Nanobody substitutions against a bacterial putative addiction module antidote protein

Target, putative addiction module antidote protein: MEKIKTRPFDPARYLETEEDMAVYLTAALQEDDPALVGVVLGDIIRAYGMTQVAKLTGLSRTSLYKAFSADGNPSMGTVLKVIHALGISLSAARVPEAPAVSKTARKKPPKRVPASVPARATV

Starting nanobody, numbered sequentially along the chain: EVQLLESGGGLVQPGGSLRLSCAASGRIDSVDGMGWFRQAPGKGREFVATIDLSDGTTYYGDSVKGRFTISRDNSKNTAYLQMNSLRAEDTAVYYCAAGHLVPYRGRRYFLAMYWGQGTQVTVSS

Co-folded model of the target and the binder:
Amino acid sequence: MEKIKTRPFDPARYLETEEDMAVYLTAALQEDDPALVGVVLGDIIRAYGMTQVAKLTGLSRTSLYKAFSADGNPSMGTVLKVIHALGISLSAARVPEAPAVSKTARKKPPKRVPASVPARATV
Amino acid sequence: EVQLLESGGGLVQPGGSLRLSCAASGRIDSVDGMGWFRQAPGKGREFVATIDLSDGTTYYGDSVKGRFTISRDNSKNTAYLQMNSLRAEDTAVYYCAAGHLVPYRGRRYFLAMYWGQGTQVTVSS
Repeated sequence: MEKIKTRPFDPARYLETEEDMAVYLTAALQEDDPALVGVVLGDIIRAYGMTQVAKLTGLSRTSLYKAFSADGNPSMGTVLKVIHALGISLSAARVPEAPAVSKTARKKPPKRVPASVPARATV
Repeated sequence: EVQLLESGGGLVQPGGSLRLSCAASGRIDSVDGMGWFRQAPGKGREFVATIDLSDGTTYYGDSVKGRFTISRDNSKNTAYLQMNSLRAEDTAVYYCAAGHLVPYRGRRYFLAMYWGQGTQVTVSS
């Protein structure tokens, strides 16, 4: 019922290079939504290869599936293991701002897929 | 890597129309959605519209629904934004974006991976 292996809209199918994976992850991180980041990392792991990521990180396939699902809450340690196995590193930069405003004034790129996108029927 | 080039911005009177174009090049097969965002002075970027490149399904932000139409020409890898009934509050820099329509919480979320440089739209009498 939850088979999605033949769906043309699986983002993992479009992630052919490690650069694609890094750009995709960067976009997700800019949305300030941990659940979205988890889903995106799941897509990347599947595109790279679940067995290979498990081998490189020392995590079981079961652990990877659980951690990087919409319901997962992976530790930062787990996230770092995975992205380093993928050849990705994180860095931080200060927000370039002129005025001193509240902590919530930092702007993110606008996001939003309209809520009316029909979900693909499960097969 | 996908490169995006917007065109068609300009000055228009209230009630007028403009058509924006966004030509995509590079690894276009690495994305499944194209769309538009805008940023008014002093505001964050606001979602405007997106189109699913695989089936042509379109989605719109509430502030532009009924006035703007997104479309595409697959033979030219180009997306278009037809903007009608323009208002002063539509004044912004409009950015083309390309990325993925991510299945997320029972719907699709347009996650922009690549951005154009922007084109200015000014609605003023």

All structures and binding effects described here were computed, not measured.

Predicted binding to the target under Y104W/F110V/Y114H was severely impaired. In the binder's CDR3, Tyr104 had hydrogen-bonded to target Asp33 and rested against Ala35, Leu36 and Val39. Binder Tyr114 had met target Val23, while binder Phe110 had no lasting contact. The variant could not be placed reliably, and no single substitution could be blamed.

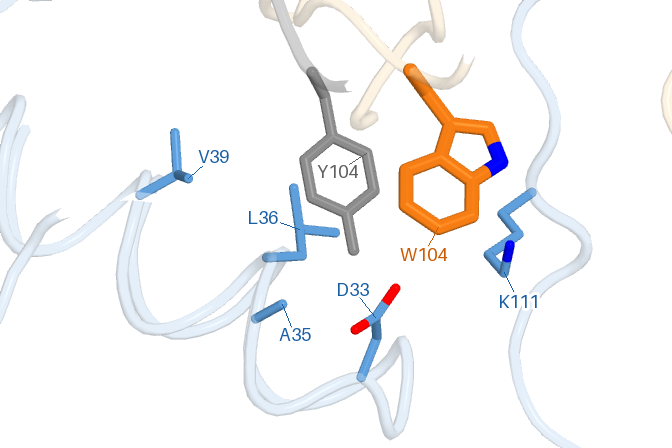
Y104W overlaid on the earlier pose, with the old side chain gray, the new one orange, and target residues including Asp33, Leu36 and Val39 blue. Here and below, any dashes link polar atoms that lie close in one sampled model; only those that persist from model to model count as bonds in the text.

Modelled binding after R27H/R108M/Y109K was worse than that of the working design, still the starting sequence. Binder position 27 lost its salt bridges to target Glu16 and Asp20, and position 108 left target Phe9. Binder Lys109 replaced a hydrogen bond to target Glu31 with a salt bridge. Losing arginine opposite the acidic pair was a plausible cost, though it was not isolated.

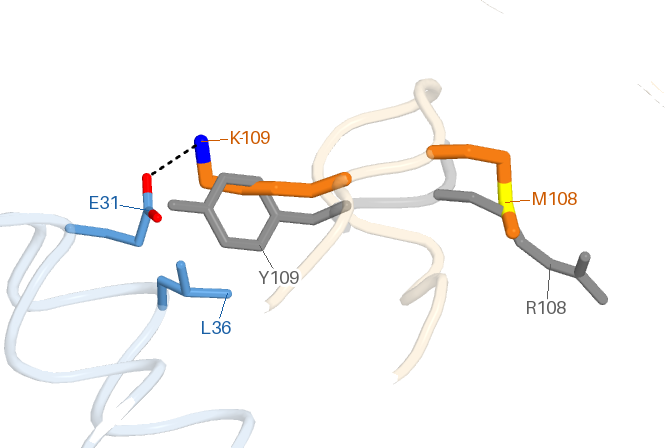
Y109K and R108M with target Glu31 and Leu36, the old binder overlaid on the new pose.

In simulations of the complex, the V31T variant was predicted to bind less favorably than the working design. Valine and threonine at this CDR1 position both only grazed target Tyr14. The pose moved, but the contacts did not explain the loss.

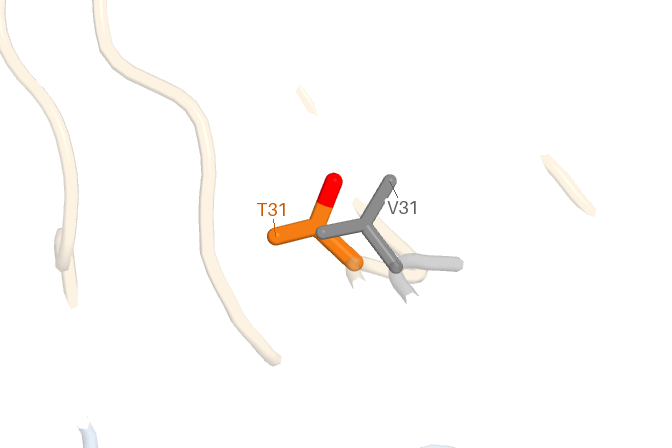
V31T, with no target residue near enough to draw.

With S54K/D55S/Y59D, the binder was predicted to bind about as before, and the substitutions were not kept. None of these CDR2 positions had held a steady contact. Afterwards, binder Lys54 lay against target Tyr14 and binder Asp59 brushed target Arg120, with no evident net benefit.

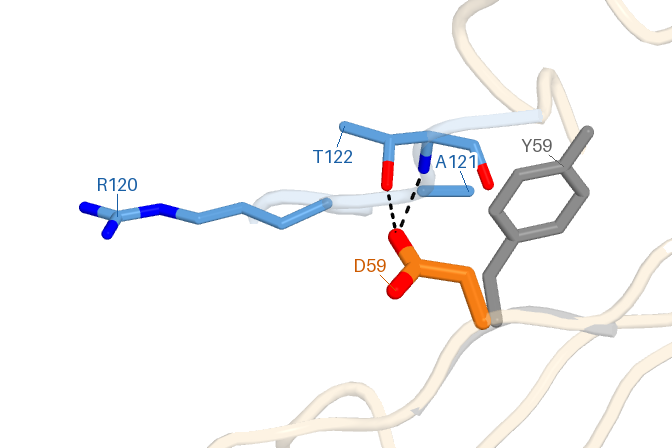
Y59D with target Arg120, Ala121 and Thr122, the old binder overlaid on the new pose.

Computed binding under A112Y was greatly impaired. Binder Ala112, in CDR3, had made only glancing contact with target Ala27. There may have been no room for an aromatic ring beside that helix, although the variant gave no dependable pose to confirm this.

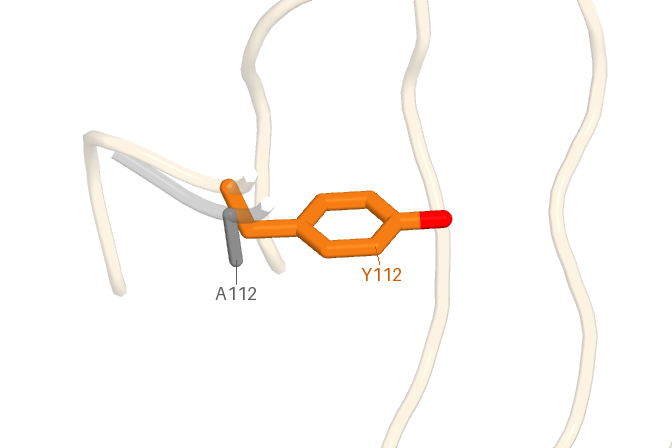
A112Y overlaid on the earlier pose, with no target residue near enough to draw.

After Y109G, predicted binding was worse than that of the working design. Binder Tyr109 had hydrogen-bonded to target Glu31 and packed against it and Leu36, and glycine did neither. In the shifted pose, binder Tyr104 lost target Val39, while binder Ser54 gained a hydrogen bond to target Arg7. Removing the side chain probably cost useful packing and may have loosened CDR3.

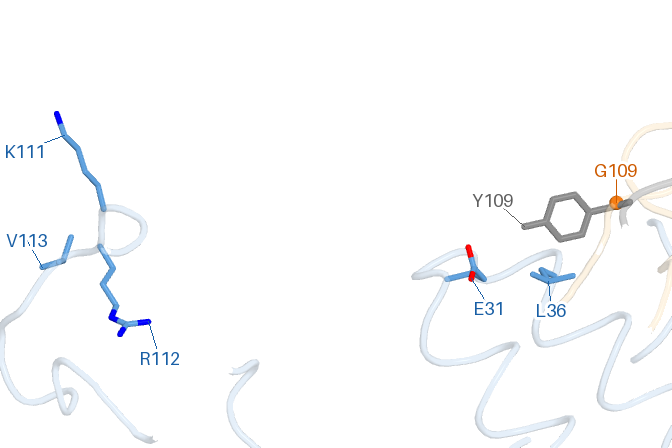
Y109G with target residues including Glu31 and Leu36.

The Y59N/Y104F/L111E variant was computed to bind far less favorably than the working design, and its placement was uncertain. Binder Leu111 had nestled among target Tyr24, Ala27, Ala28 and Glu31, where glutamate would put a negative charge on a largely nonpolar patch beside another acid. Binder Phe104 also lacked the hydroxyl needed to bond to target Asp33. Either change could have mattered, while position 59 had held no steady contact.

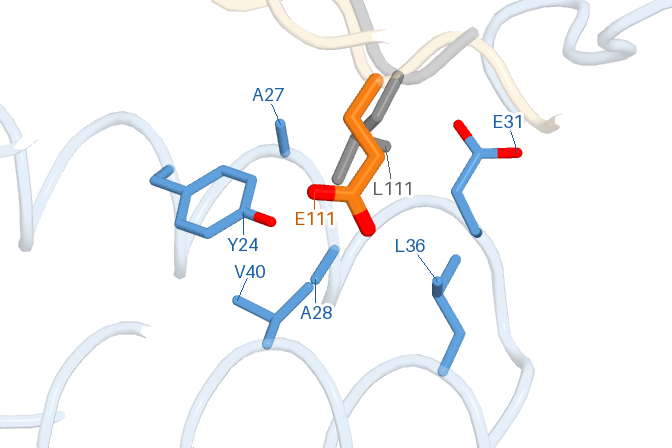
L111E overlaid on the earlier pose, with target residues including Tyr24, Ala27, Ala28 and Glu31.

Carrying D29S, the binder was predicted to bind more readily, and this became the working design. In CDR1, Asp29 had only skimmed target Tyr14, whereas Ser29 hydrogen-bonded to target Glu16 in an adjusted pose. The gain plausibly came from that bond and from removing a negative charge near an acidic surface.

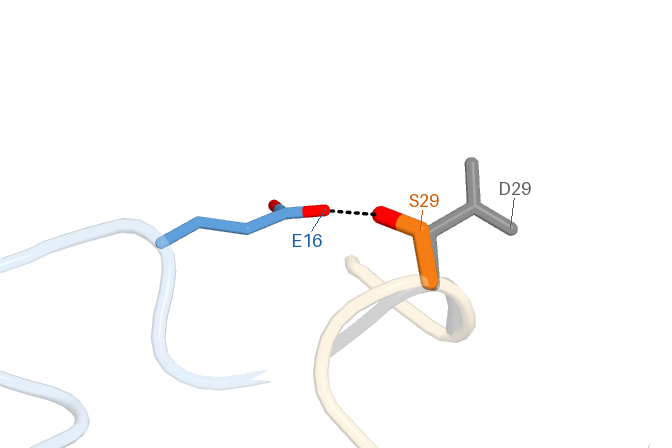
D29S with target Glu16, the old binder overlaid on the new pose.

Modelled binding under D32N/G33A/V102I was improved, and all three were carried forward. Binder Asn32 lay against target Phe9 and Tyr14 as aspartate had, and position 33 still made no steady contact. Binder Ile102 kept valine's contact with target Tyr24 and also reached Pro11. The extra nonpolar reach and the removal of another negative charge were both possible contributors.

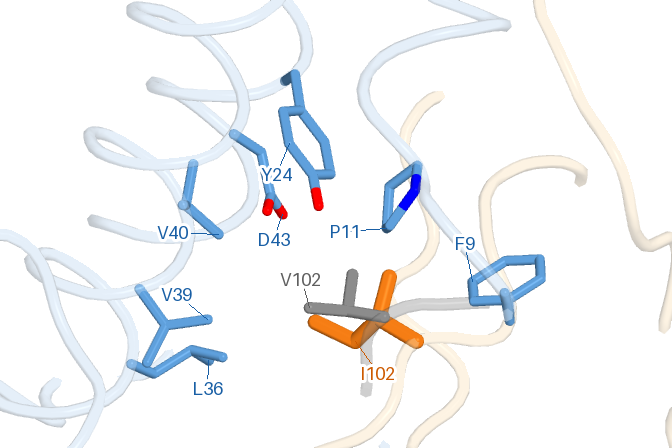
V102I with target residues including Phe9, Pro11 and Tyr24.

Predicted binding after Y109F was on par with that of the working design, which kept its tyrosine. Binder Phe109 lost the hydrogen bond to target Glu31 and the contacts with target Arg120 and Thr122, but packed against Glu31 and Leu36. Set beside the glycine result, this suggested that the body of the side chain mattered more than its hydroxyl.

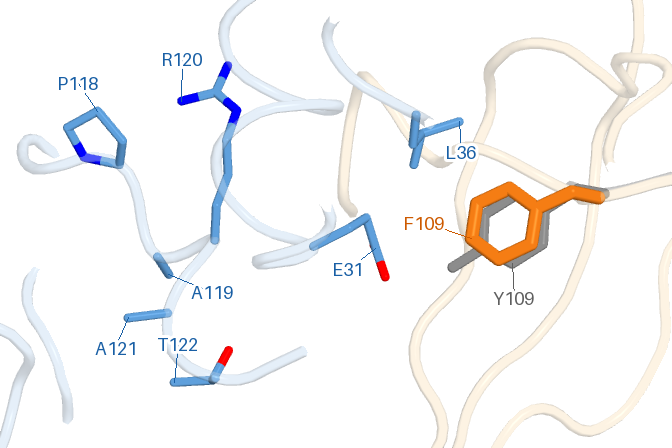
Y109F with target residues including Glu31, Leu36, Arg120 and Thr122.

In simulations, the Y59E variant was predicted to bind about as favorably as the working design, and it was not adopted. Binder Tyr59 had by then been resting on Val123, the target's last residue. Glutamate gave up that contact, which apparently contributed little.

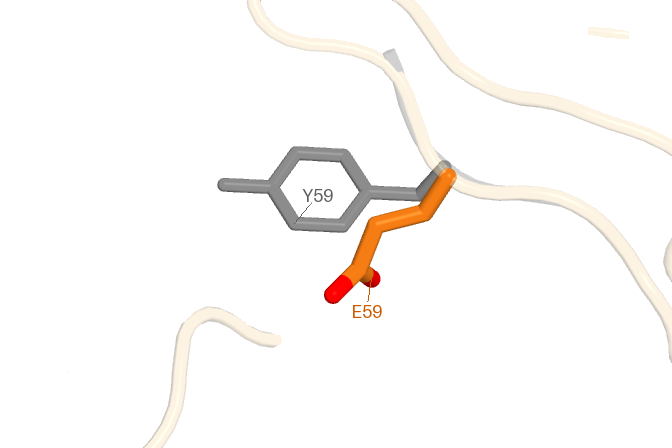
Y59E, the old binder overlaid on the new pose, with no target residue near enough to draw.

With V31T/L53W/L111I, the binder was expected to bind less readily. Binder Thr31 still only grazed target Tyr14, and binder Trp53 found no steady partner. Binder Ile111 kept target Tyr24 and Ala27 but exchanged Ala28 and Glu31 for Leu36. As the pose moved, binder Ile102 and Pro103 lost target Tyr24 and Pro11, respectively. V31T was a reasonable suspect, having been unfavorable alone.

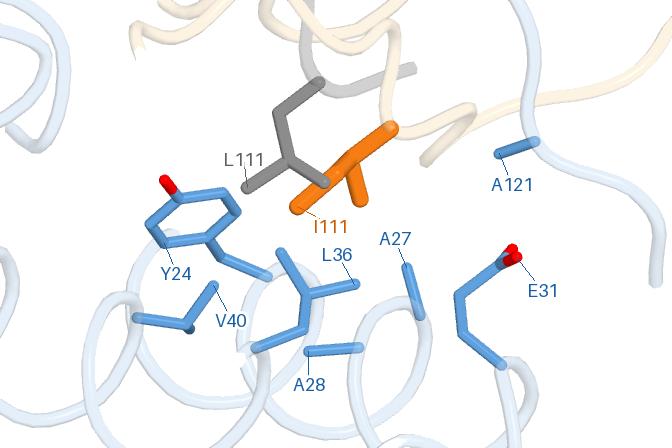
L111I with target residues including Tyr24, Ala27 and Leu36.

Computed binding under H100L/Y109K/L111I was improved, making this the working design. Binder Leu100 took over histidine's contacts with target Tyr14 and Tyr24, offering those rings a fully nonpolar partner. Binder Lys109 replaced tyrosine's hydrogen bond to target Glu31 with a salt bridge and stayed against Leu36. Binder Ile111 again met target Tyr24, Ala27 and Leu36.

Binder Ile102 and Pro103 lost the same contacts as in the previous design, so those were apparently dispensable. Y109K and L111I had each appeared in an unfavorable combination, a reminder that a group's outcome need not apply to each member. The gain could not be assigned to any one substitution.

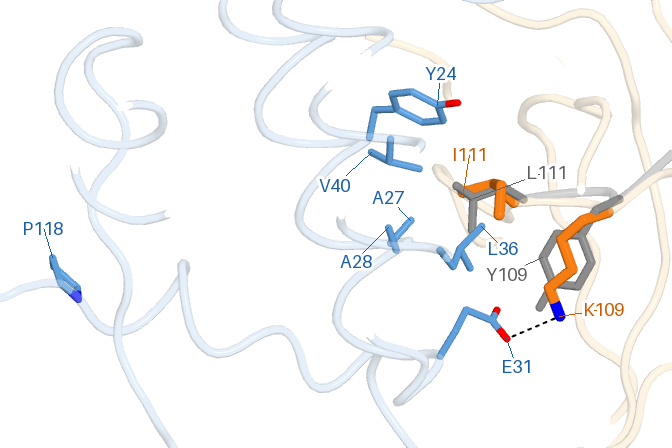
L111I and Y109K with target residues including Tyr24, Ala27, Glu31 and Leu36.

After R27Q/L100A/P103D, modelled binding was worse than that of the working design. Binder Gln27 lost the salt bridges to target Glu16 and Asp20, and binder Ala100 kept target Tyr24 but no longer reached Tyr14. Binder Asp103 only brushed target Phe9, against which proline had packed. A new hydrogen bond from binder Ser30 to target Asp20 apparently did not make up for these losses.

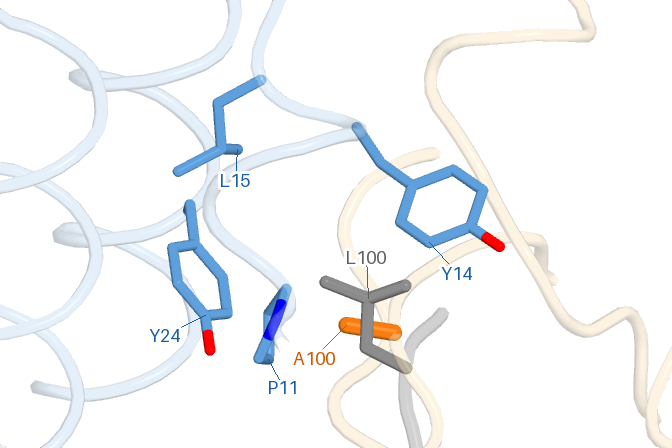
L100A with target Pro11, Tyr14, Leu15 and Tyr24.

In the simulated complex, the S30D/P103L/Y114F variant was predicted to bind less favorably than the working design. Binder Ser30 had lightly touched target Tyr14 and Asp20, whereas aspartate put a negative charge near target Glu16 and Asp20. The pose shifted, and binder Ser29 lost its hydrogen bond. Binder position 103 moved from target Phe9 to Ile4, while position 114 stayed on target Val23. Repulsion was a likely contributor, though S30D was not tested alone.

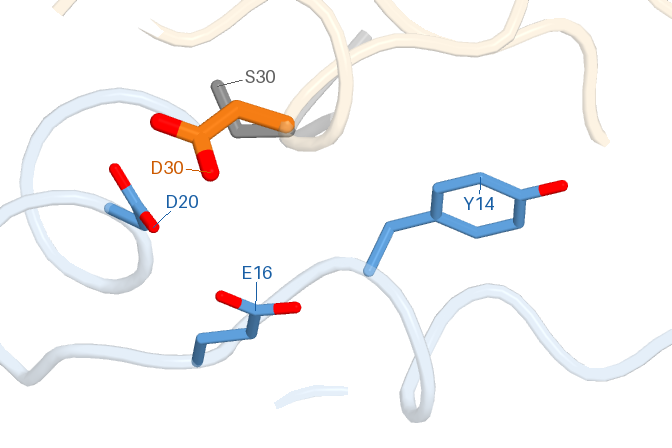
S30D with target Tyr14, Glu16 and Asp20.

The best design overall carried D29S/D32N/G33A/H100L/V102I/Y109K/L111I. It was predicted to bind far better than the starting nanobody, with a confidently modelled interface.

Final sequence: EVQLLESGGGLVQPGGSLRLSCAASGRISSVNAMGWFRQAPGKGREFVATIDLSDGTTYYGDSVKGRFTISRDNSKNTAYLQMNSLRAEDTAVYYCAAGLLIPYRGRRKFIAMYWGQGTQVTVSS

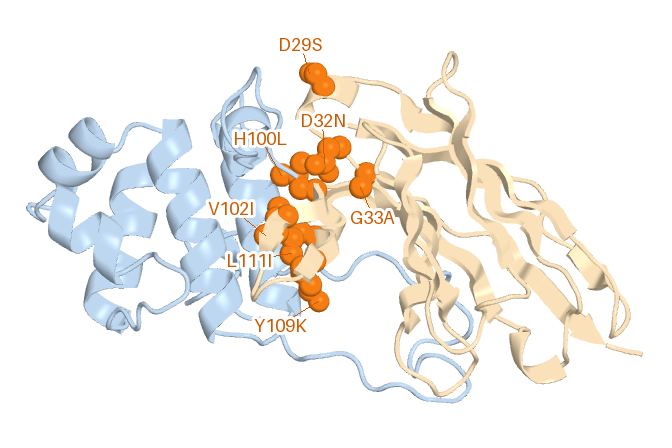
The final complex, with the target pale blue, the binder pale orange and the side chains that differ from the start as orange spheres.

The predictions favored a CDR1 that complemented the target's acidic Glu16 and Asp20, with a positive Arg27 to bridge them and a small, neutral hydrogen-bonding residue at 29. D29S was the only gain traced to a single substitution. Nearby, the binder's neutral Asn32 lay against target Tyr14.

In CDR3, they favored mostly nonpolar side chains along the target's helices. Binder Leu100 covered target Tyr14 and Tyr24, binder Ile102 and Pro103 met target Pro11 and Phe9, and binder Ile111, Met113 and Tyr114 together covered target Val23, Tyr24, Ala27 and Leu36. Binder Tyr104 combined packing with hydrogen bonds to target Asp33 and the Leu36 backbone. Position 109 appeared to need a side chain long enough to reach target Glu31 and Leu36, whether aromatic or lysine.

The predictions disfavored tyrosine at binder position 112, glycine at 109 and threonine at 31. With less certainty, since these came in combinations, they also argued against replacing binder Arg27 or Tyr104 and against acids at 30, 103 or 111. Designs that changed only CDR2 made little predicted difference.